# Side-chain recognition between a nanobody and a plasmid stabilization protein

The target was a plasmid stabilization protein from Sphingomonas, or possibly one domain of it. Its binding site combined an N-terminal strand with a neighbouring helical surface.

Target sequence: MMLVFRREALEDLDSISVYVERMADRSVADGYDRRIRAKIATLVDFPNRGTDRPEFGDGVRSINFEGRYLILYRVADDRVLVTRVVAGAQDLSDLTP

Starting nanobody (VHH) sequence: QGQLVESGGGLVQPGGSLRLSCADAGSGAGLIFMAWYRQAPGKERELVARIITDGRTEYADFVKGRFTISRDNAKSTLYLQMNSLKPEDTAMYYCARIAQRGVDISRYWGQGTRVTVSA

Modelled complex:
């Protein structure tokens, strides 16, 4: 199973890292980034265990990171496409994955 | 495909122990985690354990505390200590490196080491 990030998902991760560095420090931000990426990478083993998220589009699934972020992705053929990493608020239903 | 070389497999009696090693000659660039997988005859390859770069570990349910994954960062070597071995642990054991390169996360396999648990 191949896993690929969409550009917007990488930008989301960068924004999270910048935010955490600003609110704490670089060491905390680096640790957070490693943990988020490790959670995302688990999808190479368990791509279908995520929650179906039709409010974000057809075929979109999510996994949760520490109760703060949803990792949005799609599974097609032999690929996992990570589309966004968003805060877990309801107002996120307008995002296009 | 990567430079992953497993060793330490062999024949052992039920209740015995083995320590598997995996030498990783790769650069380590983009490393997210390393893992052990196994494949028994006629079955699909399944995750046994993984370890992320900060030392956190996760184990498959069937391990039930019998195995311990660890990594020696100085030697770039991954280990799997297997205790209380059972006949159902008989399989090829594969080391894997999961790494990000650009927009991709890919899994790189070793060639495997054979573990046989029999009376």
């Amino acid at each position: 199973m191949m896993l690929v990030f969409r550009r917007e998902a990488l930008e989301d991760l960068d924004s999270i890292s910048v935010y955490v560095e600003r609110m704490a420090d670089r060491s905390v931000a680096d640790g957070y980034d490693r943990r988020i990426r490790a959670k995302i990478a688990t999808l190479v083993d368990f791509p279908n265990r995520g929650t179906d998220r039709p409010e974000f589009g057809d075929g979109v699934r999510s996994i949760n990171f520490e109760g703060r972020y949803l990792i949005l992705y799609r599974v097609a053929d032999d690929r996992v496409l990570v589309t966004r990493v968003v805060a877990g608020a309801q107002d996120l239903s307008d995002l296009t994955p | 495909q990567g430079q992953l070389v497993e060793s330490g497999g062999g024949l052992v009696q039920p209740g015995g122990s083995l320590r598997l090693s995996c030498a990783d000659a790769g650069s380590g660039a983009g490393l997210i985690f390393m893992a052990w997988y196994r494949q028994a005859p006629g079955k699909e390859r399944e995750l046994v354990a993984r370890i992320i770069t900060d030392g956190r570990t996760e184990y498959a349910d069937f391990v039930k505390g019998r195995f311990t994954i660890s990594r020696d960062n100085a030697k770039s070597t991954l280990y799997l200590q297997m205790n209380s071995l059972k006949p159902e642990d008989t399989a090829m054991y594969y080391c894997a490196r999961i790494a990000q390169r650009g927009v991709d996360i890919s899994r790189y396999w070793g060639q495997g080491t054979r573990v046989t648990v029999s009376a």

Every structure and every effect on binding described here was computed rather than measured. Residues are numbered sequentially along each chain, without an antibody numbering scheme.

In the starting model, the nanobody's CDR3 loop formed backbone hydrogen bonds with Leu3 and Phe5 of the target strand. CDR1, CDR2 and several framework residues met the target helix around Ala38, Ala41, Thr42 and Asp45. Each trial was compared with the parent, meaning the best design up to that point.

## Trial 1: Phe33 to Tyr

Changing Phe33 to Tyr in CDR1 caused a large predicted loss. The phenylalanine had rested against target Ala41, whereas the variant could not be placed reliably on the target. The added hydroxyl may have lacked room or a hydrogen-bond partner.

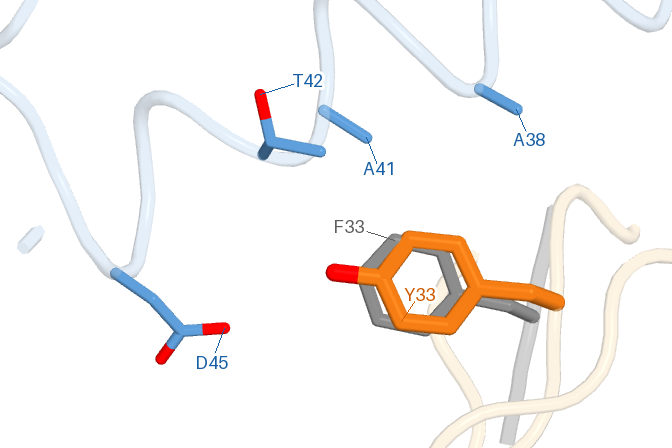
Phe33 to Tyr, with the old side chain in gray, the new one in orange and target Ala38, Ala41, Thr42 and Asp45 in blue. These views use one predicted model apiece and draw its polar contacts as dashes; the text follows the consensus of the predictions, so the two can differ.

## Trial 2: Arg50 to Asn

The modelled interface deteriorated sharply with Arg50 to Asn in CDR2. Arginine had lain against target Thr42 and formed a salt bridge with Asp45. No dependable binding geometry emerged for the variant, but a short, neutral amide could not have supplied that charge pairing.

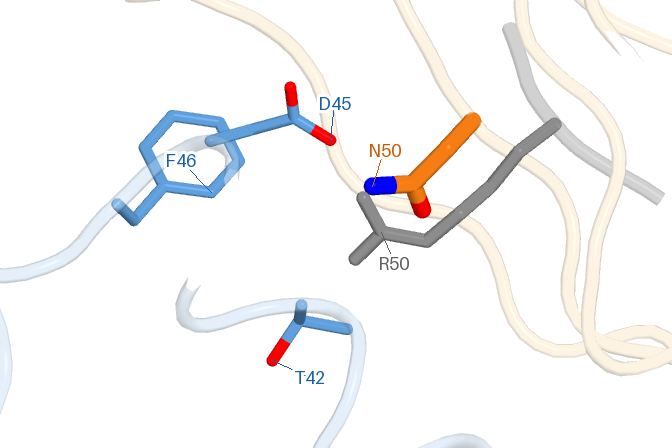
Arg50 to Asn beside target Thr42, Asp45 and Phe46.

## Trial 3: Arg50 to Tyr

Arg50 to Tyr, at the same CDR2 position, gave a far poorer predicted binder. Its orientation on the target was uncertain. Aromatic bulk and a hydroxyl apparently could not replace arginine's contacts with target Thr42 and Asp45.

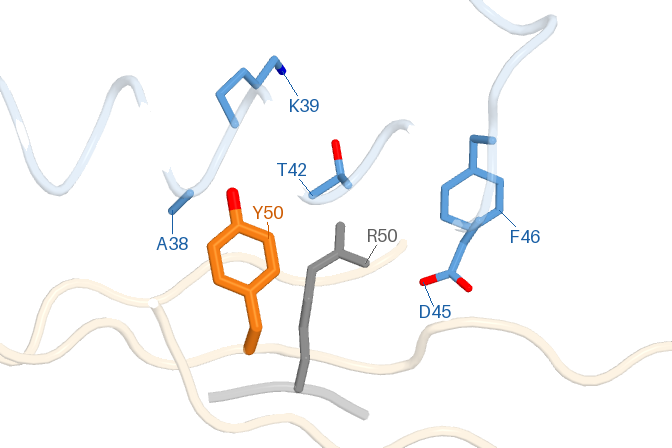
Arg50 to Tyr near target Ala38, Lys39, Thr42, Asp45 and Phe46.

## Trial 4: Ile32 to Leu

With Ile32 to Leu in CDR1, the modelled interface improved, and the variant became the parent. Isoleucine had touched target Ala38 and Ala41, while leucine touched Arg37 and Ala38. Since the two are hydrophobic isomers, the benefit probably came from shape: leucine branches one carbon farther from the backbone.

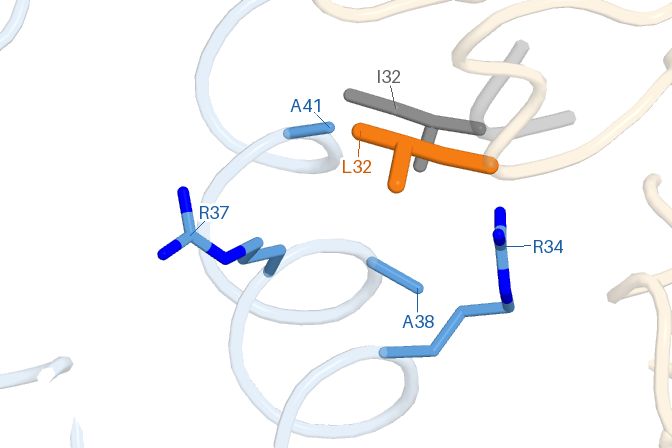
Ile32 to Leu with target Arg34, Arg37, Ala38 and Ala41.

## Trial 5: Phe33 to Gln

Predicted affinity fell steeply when CDR1 carried Phe33 to Gln. The substitution removed the ring that had covered target Ala41 and left no trustworthy model of the complex. A flexible, polar amide was presumably a poor partner for alanine's methyl group.

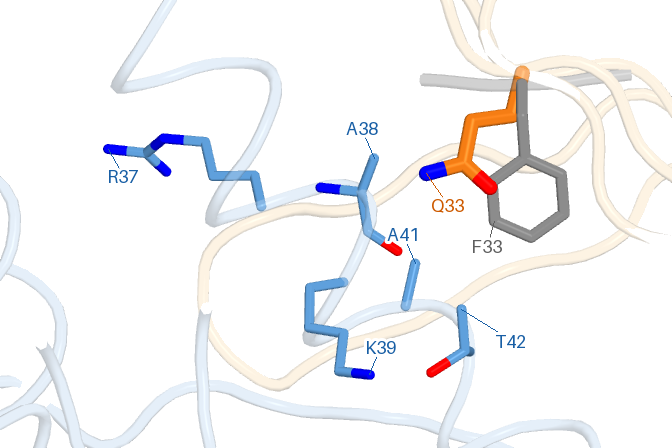
Phe33 to Gln, overlaid on the parent's pose, near target Ala38, Ala41 and Thr42.

## Trial 6: Arg56 to Asp

The CDR2 substitution Arg56 to Asp produced a predicted loss. Arginine had packed against target Arg35 despite their like charges, and aspartate found no stable contact. Elsewhere, binder Glu58 gained a salt bridge with target Arg49, while binder Arg107 stopped packing against target Val44. The lost packing may have outweighed any relief from repulsion, since the reversed charge never paired steadily with Arg35.

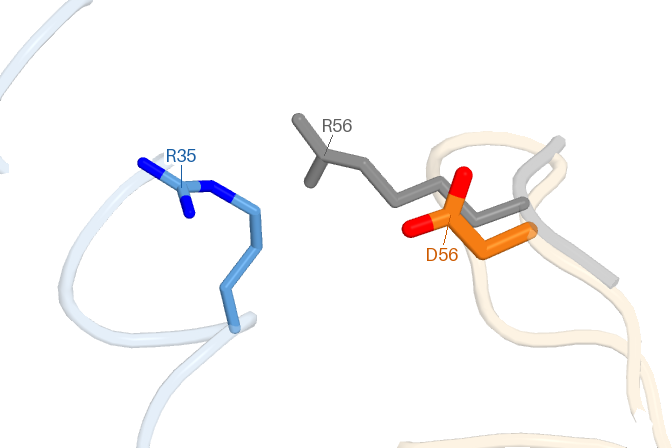
Arg56 to Asp with target Arg35.

## Trial 7: Arg50 to Lys

Arg50 to Lys in CDR2 made the nanobody a much poorer predicted binder. In this parent, arginine contacted target Thr42 without the Asp45 salt bridge, and the lysine variant had no well-defined placement. Together with asparagine and tyrosine, this suggested a need for the reach and flat guanidinium group of arginine, beyond positive charge alone.

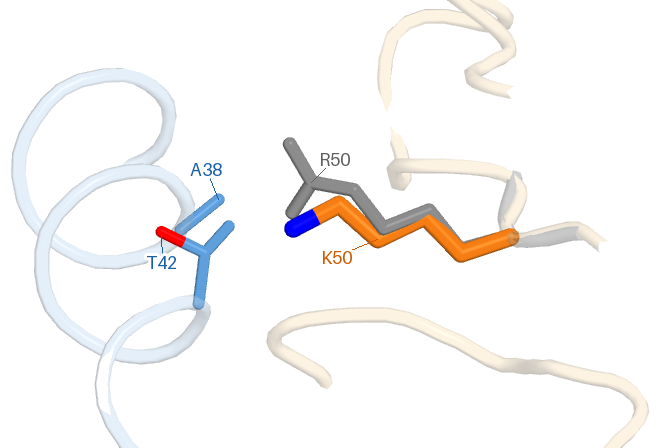
Arg50 to Lys, overlaid on the parent's pose, beside target Ala38 and Thr42.

## Trial 8: Phe33 to Asp

A large predicted loss followed Phe33 to Asp in CDR1. A carboxylate replaced the ring that had met target Ala41, and the complex could not be modelled with confidence. Burying a charge is costly, and all three replacements were consistent with a preference for a wholly nonpolar side chain.

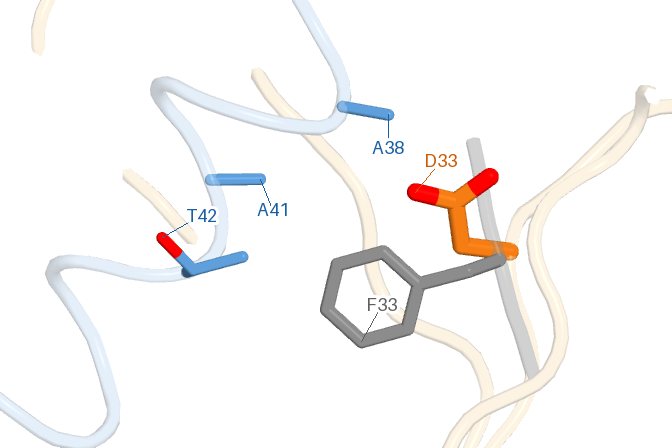
Phe33 to Asp, overlaid on the parent's pose, with target Ala38, Ala41 and Thr42.

## Trial 9: Asp104 to Val

Asp104 to Val in CDR3 brought a large predicted gain and was carried forward. Aspartate had only grazed target Leu3 and Val4, whereas valine packed against Met2. Valine's hydrophobicity and preference for extended backbones probably suited a segment paired with the target strand. The gain came even though binder Leu32 lost contact with target Ala38, and binder Val103 with target Val4.

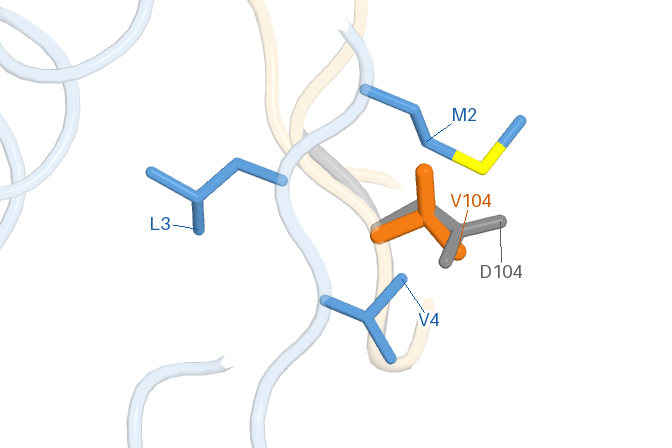
Asp104 to Val alongside target Met2, Leu3 and Val4.

## Trial 10: Gln100 to Asp

Predicted affinity fell with Gln100 to Asp in CDR3. Glutamine had both touched target Phe5 and hydrogen-bonded to Arg37. Aspartate formed a salt bridge with Arg37 but gave up Phe5, and binder Val103 lost its contact with target Leu10. The new ion pair apparently did not repay the missing packing.

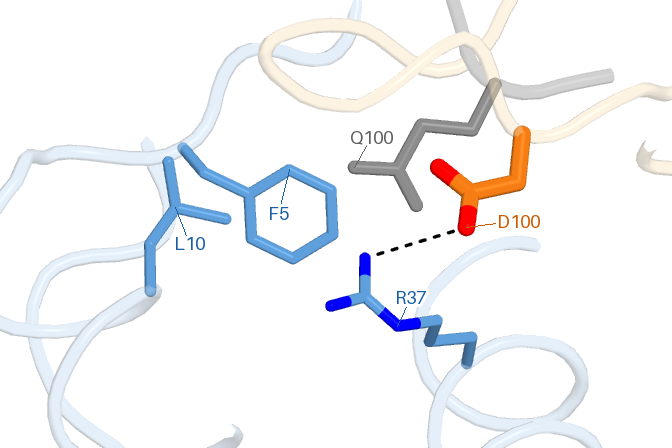
Gln100 to Asp with target Phe5, Leu10 and Arg37.

## Trial 11: Val104 to Ser

Changing Val104 to Ser in CDR3 yielded a poorer predicted binder. Valine's packing against target Met2 gave way to glancing contacts with Met2, Leu3 and Val4. The salt bridge from binder Arg50 to target Asp45 also disappeared. Because serine is neutral too, valine's advantage over aspartate probably involved more than removing a charge.

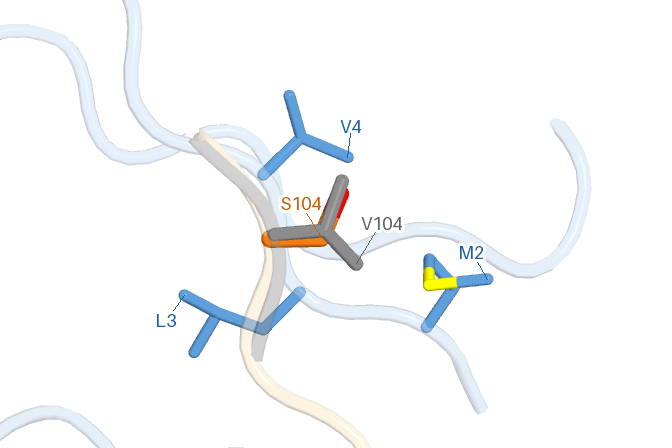
Val104 to Ser alongside target Met2, Leu3 and Val4.

## Trial 12: Ile105 to Phe

With Ile105 to Phe in CDR3, the modelled interface deteriorated greatly. Isoleucine had bridged strand and helix, touching target Leu3, Phe5 and Ala41 while its backbone hydrogen-bonded to Leu3. Phenylalanine kept all of these and added Ile40, so the contacts did not explain the loss. Crowding by the rigid ring was one possibility.

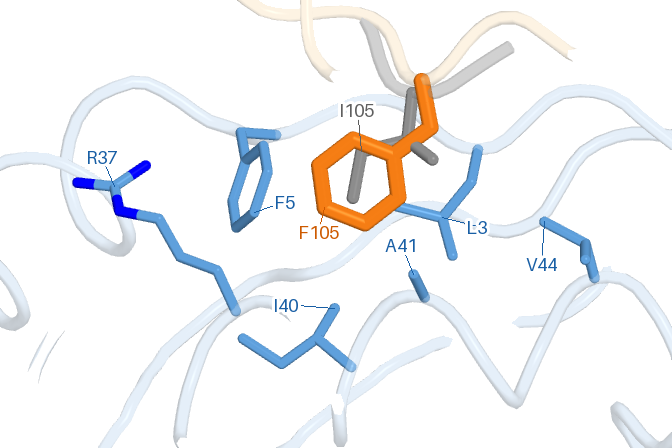
Ile105 to Phe among target Leu3, Phe5, Ile40 and Ala41.

## Trial 13: Val103 to Ala

Val103 to Ala in CDR3 left predicted affinity essentially unchanged, and the parent was retained. Alanine gave up valine's contact with target Leu10 but preserved the backbone hydrogen bond with Phe5. This position seemed to contribute mainly through its main chain.

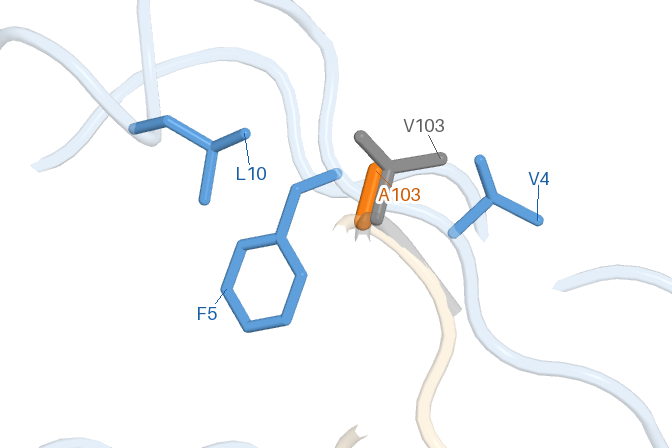
Val103 to Ala near target Val4, Phe5 and Leu10.

## Trial 14: Ile105 to Trp

The CDR3 substitution Ile105 to Trp led to a large predicted loss. Isoleucine had sat among target Leu3, Phe5 and Ala41, but the variant adopted no convincing bound arrangement. The indole was probably too large for the space between strand and helix.

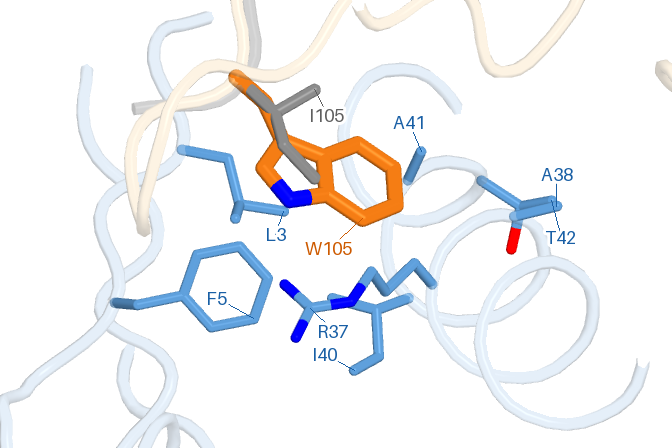
Ile105 to Trp, overlaid on the parent's pose, among target Leu3, Phe5, Ile40 and Ala41.

## Trial 15: Ile52 to Phe

Predicted affinity rose with Ile52 to Phe in CDR2, making this variant the parent. Isoleucine had reached only target Ala38, while phenylalanine covered both Ala38 and Thr42. Binder Leu32 also gained contacts with target Ala38 and Ala41, as did framework Leu47 with target Asp45. The small target side chains here plausibly left room for a ring, which may have helped seat the nanobody along the helix.

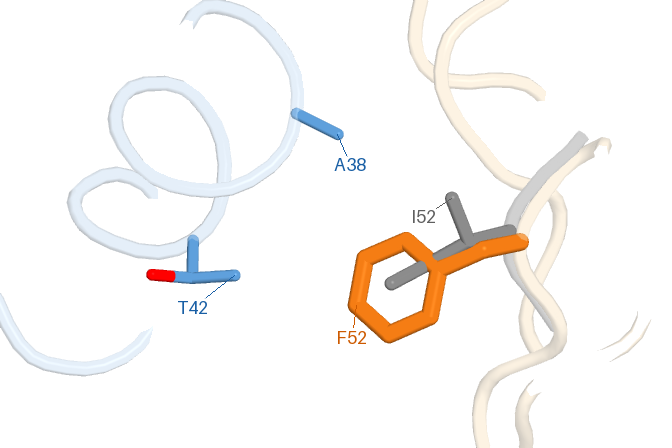
Ile52 to Phe beside target Ala38 and Thr42.

## Trial 16: Arg107 to Trp

Arg107 to Trp in CDR3 resulted in a far poorer predicted binder. Arginine had packed against target Val44, hydrogen-bonded to its backbone and formed a salt bridge with Asp45. Tryptophan retained only the packing, so the missing polar interactions were the likely cause. Binder Thr53 gained a contact with target Arg34, but binder Leu32 and Leu47 parted from target Ala41 and Asp45, respectively.

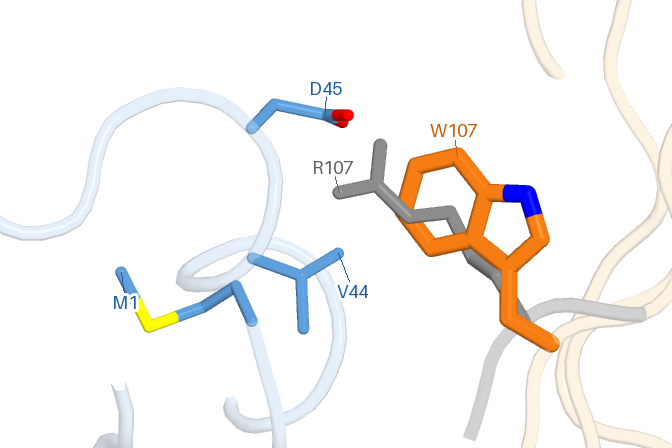
Arg107 to Trp with target Met1, Val44 and Asp45.

## Trial 17: Ile105 to Met

The modelled interface deteriorated with Ile105 to Met in CDR3. Methionine preserved isoleucine's backbone hydrogen bond and packing partners, and added target Arg37 and Ile40. Again, wider contact did not mean a better fit. Flexibility may explain why methionine cost less than the aromatic residues had.

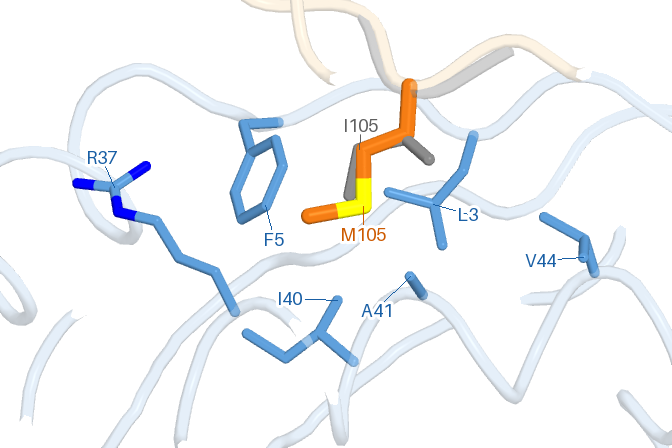
Ile105 to Met among target Leu3, Phe5, Arg37, Ile40 and Ala41.

## Trial 18: Ile105 to Trp

When Ile105 to Trp was repeated in the parent containing Phe52, predicted affinity fell sharply. Tryptophan touched target Leu3 and Val44, but lost Phe5, Ala41 and the backbone hydrogen bond with Leu3. The backbone bond from binder Val103 to target Phe5 also vanished, and binder Leu32 and Phe33 lost target Ala41 and Thr42, respectively. The bulky ring appeared to pry CDR3 from the target strand.

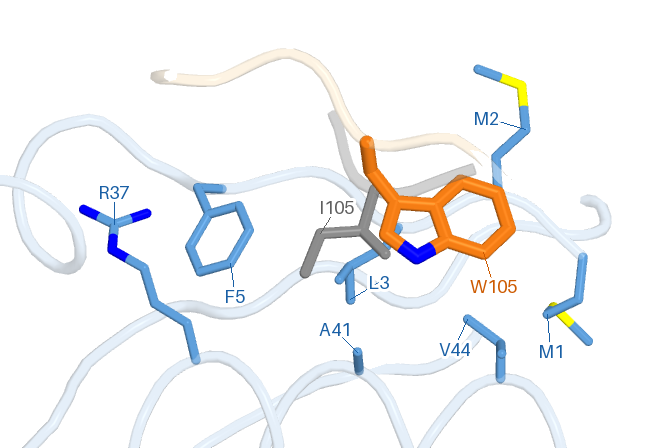
Ile105 to Trp with target Leu3, Phe5, Ala41 and Val44.

## The resulting design

The best design was the variant from trial 15, which combined Ile32 to Leu, Ile52 to Phe and Asp104 to Val. It was a far better predicted binder than the starting nanobody, and its interface was modelled with confidence.

Final sequence: QGQLVESGGGLVQPGGSLRLSCADAGSGAGLLFMAWYRQAPGKERELVARIFTDGRTEYADFVKGRFTISRDNAKSTLYLQMNSLKPEDTAMYYCARIAQRGVVISRYWGQGTRVTVSA

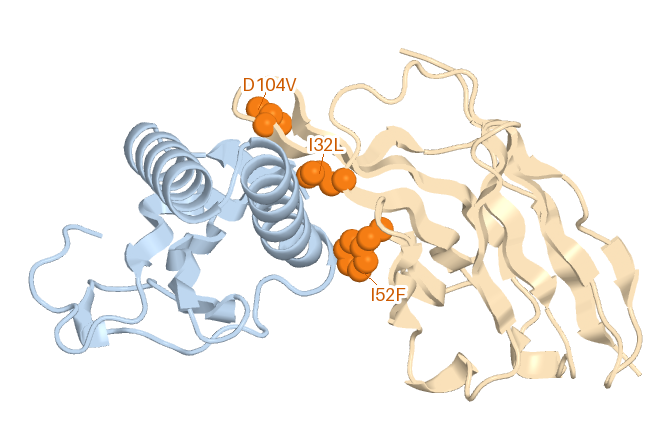
The whole final complex, with the target in pale blue, the binder in pale orange and the substituted side chains Leu32, Phe52 and Val104 as orange spheres.

## What the target wanted from a binder

Along the target strand, the predictions favored backbone pairing of binder positions 103 and 105 with target Phe5 and Leu3. Position 103 accepted valine or alanine, while 104 did best with hydrophobic valine against target Met2. At 105, compact isoleucine outperformed every longer or bulkier replacement. Binder Gln100 linked target Phe5 and Arg37 through packing and a hydrogen bond.

Along the helix, the predictions favored nonpolar cover from binder Leu32, Phe33 and Phe52 over target Ala38, Ala41 and Thr42. Target Asp45 was best served by arginines at binder positions 50 and 107. Framework Tyr37 and Leu47 also contacted it, although neither was varied.

The models argued against polar groups at binder positions 33 and 104, aromatic rings at 105, and replacing Arg107 with tryptophan or Arg50 even with lysine. They also disfavored aspartate at 56 or 100, where a charge complementary to a target arginine came at the expense of packing.